Recognition of a DUF1801 domain by a nanobody

A tyrosine, able to offer both an aromatic face and a hydrogen bond, lay on one strand of the target, a DUF1801 domain-containing protein from Flavobacteriales. The structures and binding effects described here were model predictions, and experiments might show otherwise.

The target sequence was: MHILHELILKIMPDAQLWFLDGKNNEGKIISNPNIGYGLLNLHYTGGKTKAFYQIGMSANTGGISLYIMGIKDKAYLAQTFARQLGKANVSGYCIHFKSLKDLNMTVLEEIIRFGSGPK

The starting nanobody, which had no reliable pose on the target, was: QVQLVESGGGLVQAGGSLRLSCAASGRIPSNFAYGWFRQAQGKEREFVATIRDIGGRTYYTNSVKGRFTISRDDATNTVYLQMNSLKPEDTAIYYCAALSPYSGPFPGLDIFYLYWGQGTQVTVSS

Predicted structure:
Amino acid sequence: MHILHELILKIMPDAQLWFLDGKNNEGKIISNPNIGYGLLNLHYTGGKTKAFYQIGMSANTGGISLYIMGIKDKAYLAQTFARQLGKANVSGYCIHFKSLKDLNMTVLEEIIRFGSGPK
Amino acid sequence: QVQLVESGGGLVQAGGSLRLSCAASGRIPSNFAYGWFRQAQGKEREFVATIRDIGGRTYYTNSVKGRFTISRDDATNTVYLQMNSLKPEDTAIYYCAALSPYSGPFPGLDIFYLYWGQGTQVTVSS
Repeated sequence: MHILHELILKIMPDAQLWFLDGKNNEGKIISNPNIGYGLLNLHYTGGKTKAFYQIGMSANTGGISLYIMGIKDKAYLAQTFARQLGKANVSGYCIHFKSLKDLNMTVLEEIIRFGSGPK
Repeated sequence: QVQLVESGGGLVQAGGSLRLSCAASGRIPSNFAYGWFRQAQGKEREFVATIRDIGGRTYYTNSVKGRFTISRDDATNTVYLQMNSLKPEDTAIYYCAALSPYSGPFPGLDIFYLYWGQGTQVTVSS
């Protein structure tokens, strides 16, 4: 977590930070806590939009999830990076791995740079 | 490749009950979250319910809270939606969906769901 946080900030030094505790307006837990970086408008069903982070991360006992938001083609992340990345599950916008030691760090950095830019 | 197939829809009288099933195939880790969405004719698809993991946290849209129950059986890779006290306004195509392996922060937004079923029709007559 700490190393990944610093890597993201190295690439996105001026990024807006998000801290999401995973609770809805009624205080009910609906997701894991996550940290977000940057700002974009997510476009979803019905022409609706939502301000959200560009890159997010979450941790649990199963490992670390890295979220690359705003991808138009749900297959792009897996097709472009998965074979080169190392021991990770890549599906849609999510990259899940147990340890940074399992990853090709050059490829991970490329993914973060992709996520920080226009998609 | 993950496939989701819904079943259990049909015609039911108001006040009745139905149980929808969603069979998941392929390699879905046990920590995936699942959700149900619905789309009435002429309306936008809307969130109904989500469940995170085995025995996990659930969340429901307000209009179904207390009437609908989402559950999952990881031994059979099946997600259920028990619908009680059905109303005509519950008439819709119901879709099962799988959330990314490590849940996003807004399980009510369809953009976070990676895999979708084809839907099953539920019709509640008055």

Residues were numbered sequentially along each chain, without an antibody scheme. Every replacement was made in the binder, starting from the best design so far, called the current lead.

The first design, P105Q+D110E+I111V, altered CDR3, the third antigen-binding loop, where no contacts could yet be assigned. Following these replacements, the complex was predicted to be more stable, and the design became the current lead. Gln105 hydrogen-bonded to target Ser31, Asn32 and Tyr67, while Glu110 lay against target Tyr44 and bonded to Thr45. Val111 only grazed the surface. The new polar contacts probably fixed the pose, although no replacement was tested alone.

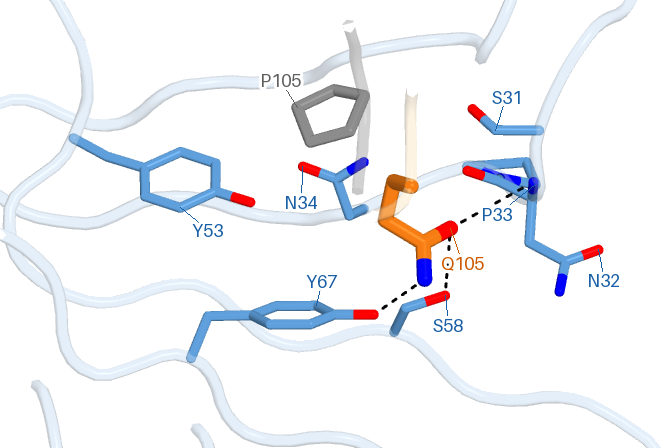
P105Q is shown with the old side chain gray, the new one orange, and target residues including Ser31, Asn32 and Tyr67 blue. The close-ups each come from a single predicted structure, whose polar contacts are dashed; a bond that most other predictions lack is treated as absent in the text.

G104T+Q105P replaced a glycine that brushed target Tyr67 and the glutamine bonded to that tyrosine. With this pair, the modelled binder held the target less firmly. It had no settled pose, perhaps because proline cannot donate hydrogen bonds and threonine restricts the backbone more than glycine does.

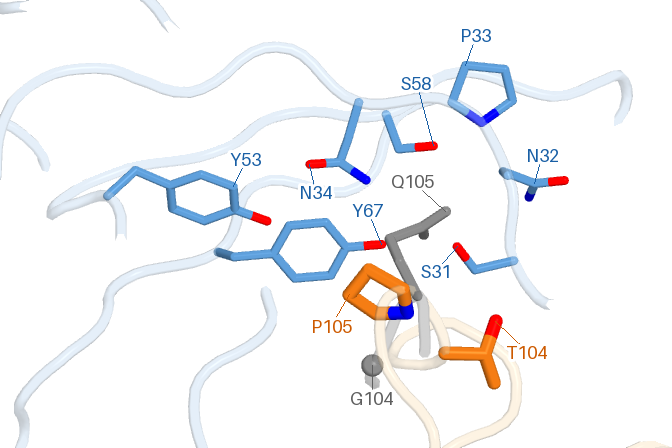
Q105P and G104T are shown near target Ser31, Asn34 and Tyr67.

V111R+Y113V+L114W changed a valine close to target Leu42, Met69 and Tyr93, a tyrosine whose backbone bonded to target Lys74, and a leucine resting on target Ser91. When introduced, these replacements greatly impaired predicted binding. No dependable pose emerged. A charge beside a nonpolar patch, or the bulk of tryptophan, may have been responsible.

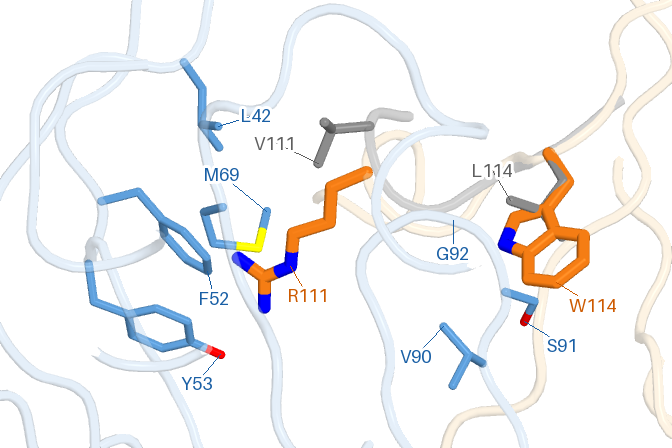
L114W and V111R are laid onto the earlier pose, near target Leu42, Met69 and Ser91.

Y102L+L114N replaced the tyrosine lying against target Asn89 and His96, together with the leucine on target Ser91. The pair was expected to weaken binding greatly. The binder could not be placed reliably, possibly because leucine lacks a flat ring and asparagine made position 114 polar.

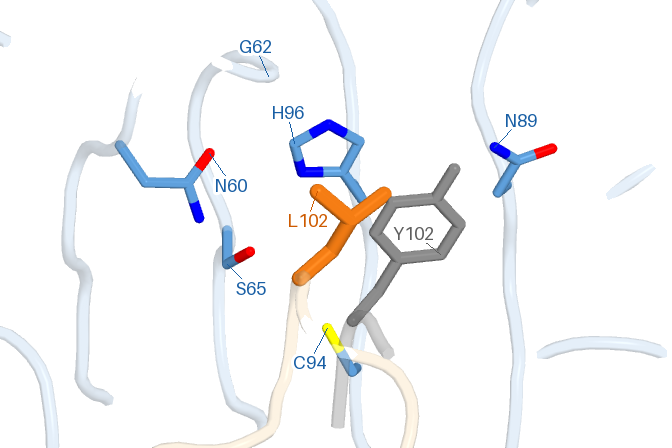
Y102L is shown with target Ser65, Asn89 and His96.

Y102F+L114V altered the same contacts with target Asn89, His96 and Ser91. Against the current lead, its computed binding was judged far worse. The pose became uncertain even with a ring retained, suggesting that the tyrosine hydroxyl, the reach of leucine, or both mattered.

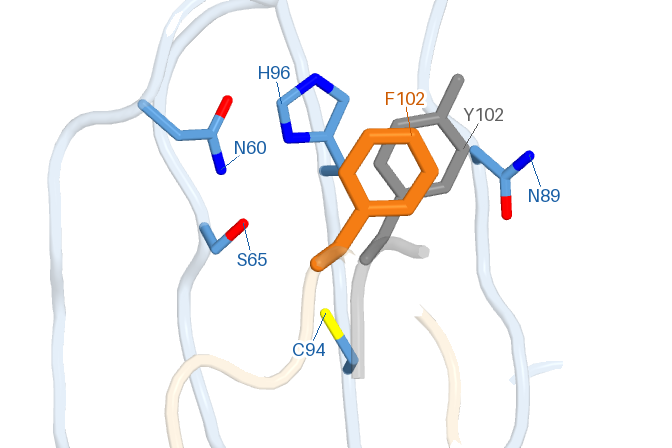
Y102F is shown near target Asn89, Cys94 and His96.

Y102Q+F106T exchanged two rings, one against target Asn89 and His96, the other against target Leu20, Gly22, Ile30 and Ser31. Following these replacements, the modelled complex was much less stable. Its geometry was unresolved, plausibly because smaller polar side chains could not supply the same broad packing surfaces.

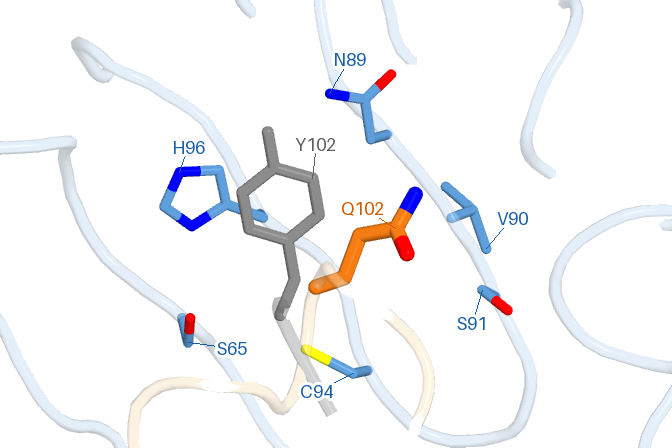
Y102Q is shown beside target Asn89, Ser91 and His96.

L109Q+L114Y changed one leucine touching target Lys50 and Phe52 and another touching target Ser91. With these replacements, the binder was predicted to hold the target less firmly. No clear pose remained. Glutamine may have been a poor partner for the phenylalanine ring, or tyrosine too large at position 114.

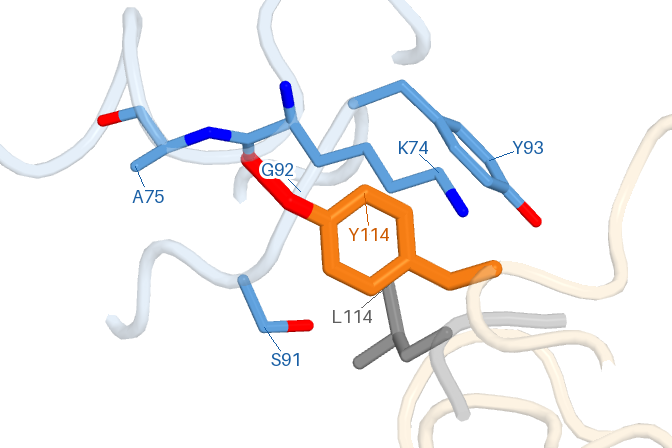
L114Y is shown with target Lys74, Ser91 and Tyr93.

S100N+Y102G+F112L replaced a serine skimming target Ser91, the tyrosine on target Asn89 and His96, and a phenylalanine against target Phe52, Tyr67 and Met69. When introduced together, they severely impaired modelled binding. New contacts could not be assigned, but removing the whole side chain at position 102 was a plausible cause.

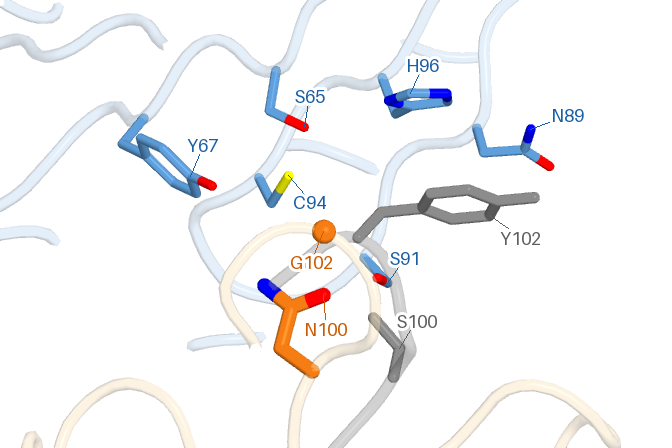
Y102G and S100N are laid onto the earlier pose, near target Asn89, Ser91 and His96.

F32Y+P107R changed a CDR1 phenylalanine with no lasting target contact and a proline resting on target Ile30. The pair was expected to improve binding and was carried forward. Arg107 kept that contact and hydrogen-bonded to the backbone of target Ile29, while Tyr32 just reached target Ser91. Both added polar groups, and either could have contributed.

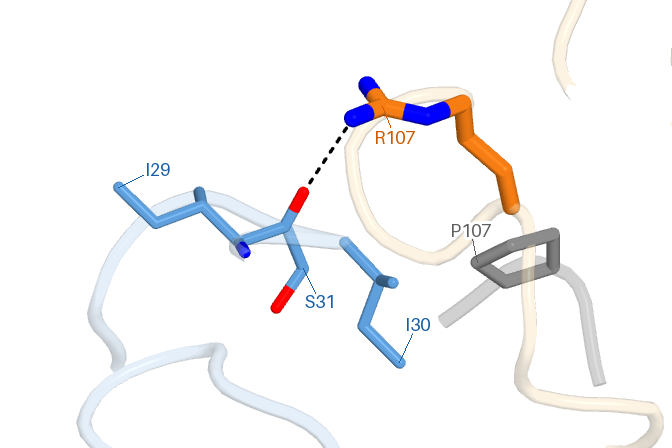
P107R is shown beside target Ile29, Ile30 and Ser31.

Y32F+S103R replaced the tyrosine near target Ser91 and a serine lightly touching target Tyr67 and Cys94. Compared with the current lead, its predicted binding was judged far worse. The binder had no definite pose. Since an earlier lead had docked with Phe32, crowding by arginine was the likelier explanation.

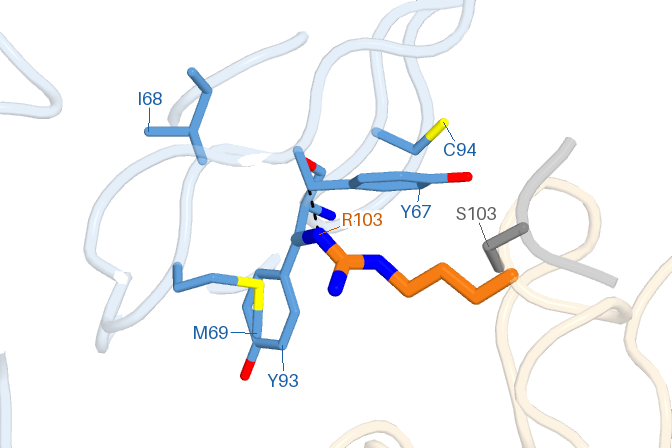
S103R is shown with target Tyr67, Tyr93 and Cys94.

S100Y+S103D changed two serines, the first hydrogen-bonded to target Ser91 and the second close to target Tyr67 and Cys94. Following these replacements, the computed complex was far less stable. No trustworthy pose was found, perhaps because there was little room for a ring or little water around the new charge.

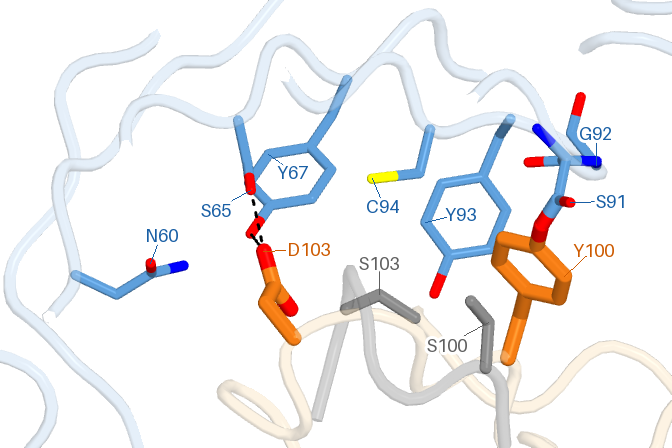
S103D and S100Y are shown near target Tyr67, Ser91 and Cys94.

S100D+V111G replaced the serine bonded to target Ser91 and the valine now seated against target Leu42, Tyr44 and Phe52. With this pair, the modelled binder held the target less firmly. Asp100 preserved the hydrogen bond, but Gly111 only brushed target Tyr44, and binder Leu114 lost its packing against target Lys74. Reduced nonpolar contact was the probable cost.

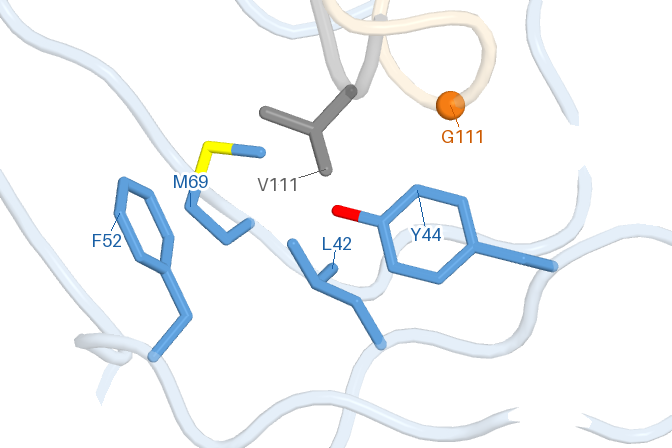
V111G is shown with target Leu42, Tyr44 and Phe52.

R52S+V111I changed the same valine and a CDR2 arginine with no persistent target contact. When introduced, the pair had essentially no effect on predicted binding and was not kept. Ile111 touched target Leu42 and bonded through its backbone to target Lys74, while binder Glu44 lost a salt bridge to target Lys50. Gains and losses apparently balanced.

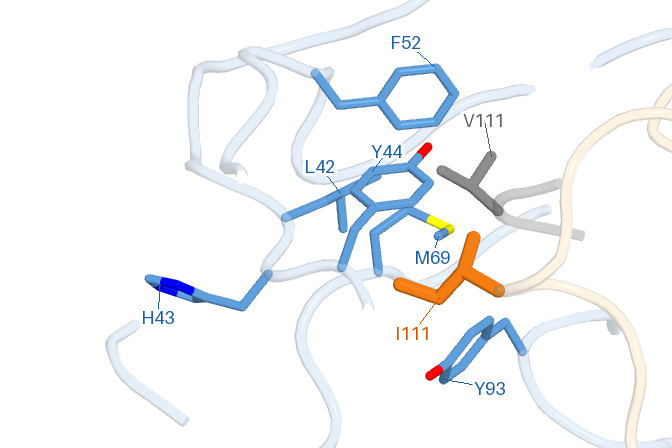
V111I is shown among target Leu42, Tyr44, Phe52 and Met69.

F112I+L114I replaced the phenylalanine on target Tyr67 and the leucine now against target Lys74, Gly92 and Tyr93. The pair was expected to weaken binding sharply. The pose was no longer defined. Nonpolar character alone seemed insufficient, perhaps because isoleucine branches next to the backbone.

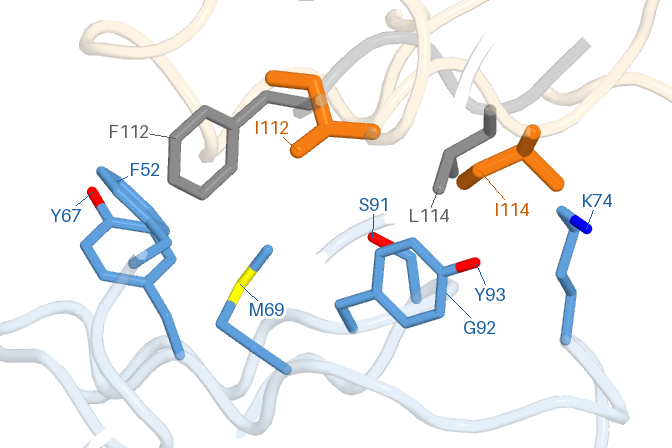
L114I and F112I are shown near target Tyr67, Lys74 and Tyr93.

L109M+F112M changed a leucine that by now had no steady partner and the phenylalanine on target Tyr67. Its computed binding was judged better, making it the current lead. Both methionines reached target Phe52, and Met112 also met target Met69 and Tyr93, bonding to the latter through its own backbone. Binder Glu44 switched its salt bridge from target Lys50 to Lys48. Flexible, unbranched side chains probably suited the contours of this largely aromatic patch.

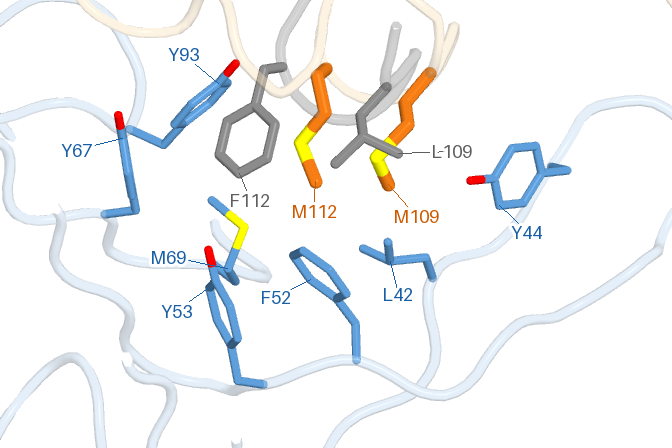
F112M and L109M are shown with target Phe52, Met69 and Tyr93.

S100D+G108Y replaced a serine then bonded to the backbone of target Ser91 and a glycine without regular target contact. Following these replacements, the complex was predicted to be more stable, and both were kept. Asp100 stayed against target Ser91, Tyr108 lay on target Ile30, and binder Gln105 regained packing against target Tyr67. The ring covering a nonpolar side chain was a likely contributor, though it was not tested separately.

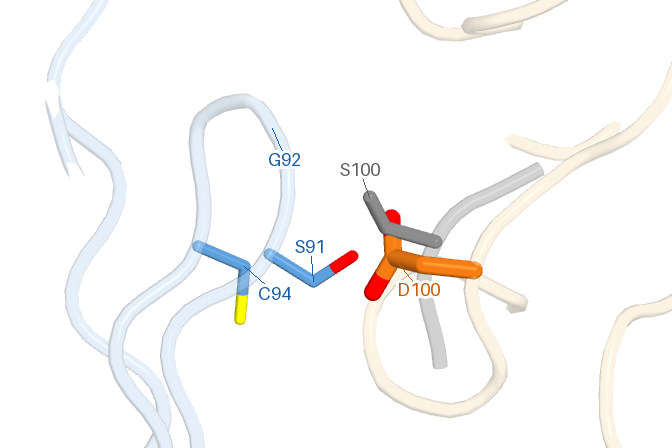
S100D is shown beside target Ser91, Gly92 and Cys94.

D100T+S103L changed the aspartate on target Ser91 and the serine grazing target Tyr67 and Cys94. With this pair, the binder was predicted to hold the target much less firmly. Thr100 bonded to target Ser91 and Leu103 pressed against target Tyr67 and Cys94, but binder Tyr32 and Tyr102 lost their hydrogen bonds to target Ser91 and Asn89, respectively. The larger leucine may have displaced its neighbours.

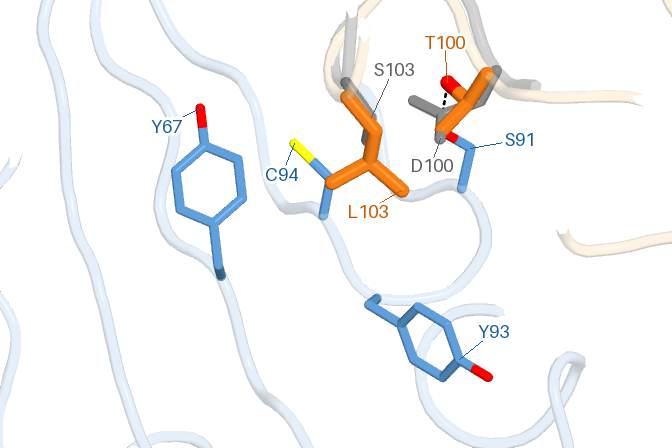
S103L and D100T are shown with target Tyr67, Ser91 and Cys94.

D100N+M109V+Y113I replaced the aspartate on target Ser91, the methionine on target Phe52, and a tyrosine now lacking a steady target contact. When introduced, they strongly impaired computed binding. No reliable pose remained. Valine may have been too short, but the contacts did not identify a cause.

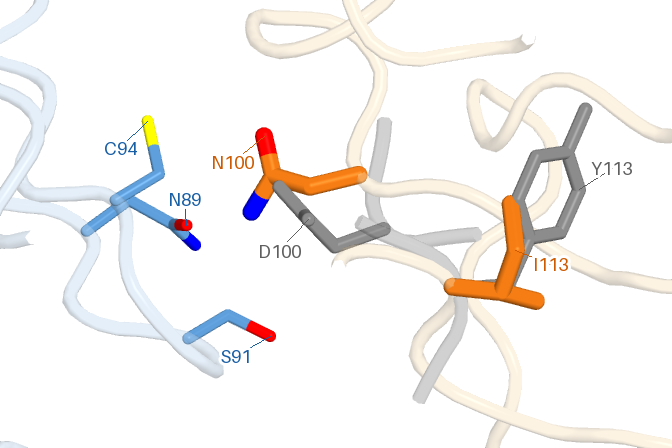
D100N and Y113I are shown near target Asn89, Ser91 and Cys94.

The best design overall was therefore the one that added S100D+G108Y. It carried F32Y+S100D+P105Q+P107R+G108Y+L109M+D110E+I111V+F112M, had a confidently modelled interface, and was predicted to bind far better than the starting nanobody.

Its sequence was: QVQLVESGGGLVQAGGSLRLSCAASGRIPSNYAYGWFRQAQGKEREFVATIRDIGGRTYYTNSVKGRFTISRDDATNTVYLQMNSLKPEDTAIYYCAALDPYSGQFRYMEVMYLYWGQGTQVTVSS

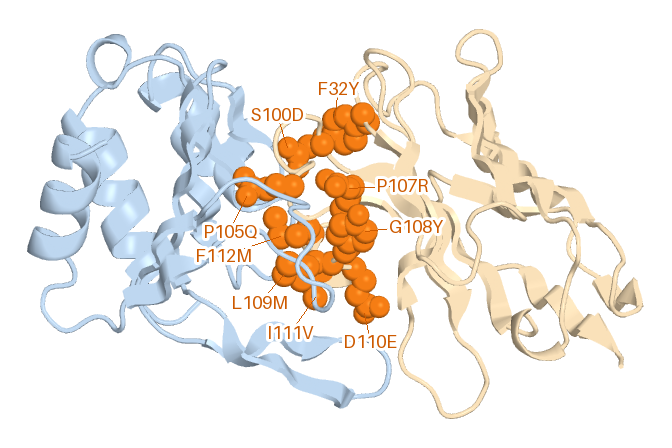
The whole final complex is shown with the target pale blue, the binder pale orange, and side chains that differ from the start as orange spheres.

The predictions favored an interface carried mainly by CDR3, with hydrogen bonds flanking a nonpolar patch. Binder Gln105 bonded to target Asn34, Ser58 and Tyr67, binder Glu110 to target Thr45, and binder Tyr102 to target Asn89 while lying against His96. The patch formed by target Leu42, Tyr44, Phe52, Tyr67, Met69 and Tyr93 was best served by flexible methionines at binder positions 109 and 112, valine or isoleucine at 111, and leucine at 114. Binder Arg107 and Tyr108 engaged the backbone and surface of target Ile30, while binder Tyr32 and a compact polar residue at 100 met target Ser91.

The predictions disfavored designs that replaced binder Tyr102 or Leu114, enlarged Ser103, restored proline at 105, or put glycine or arginine at 111. Because every replacement was tested alongside others, these preferences were firmer for the combinations than for any single position.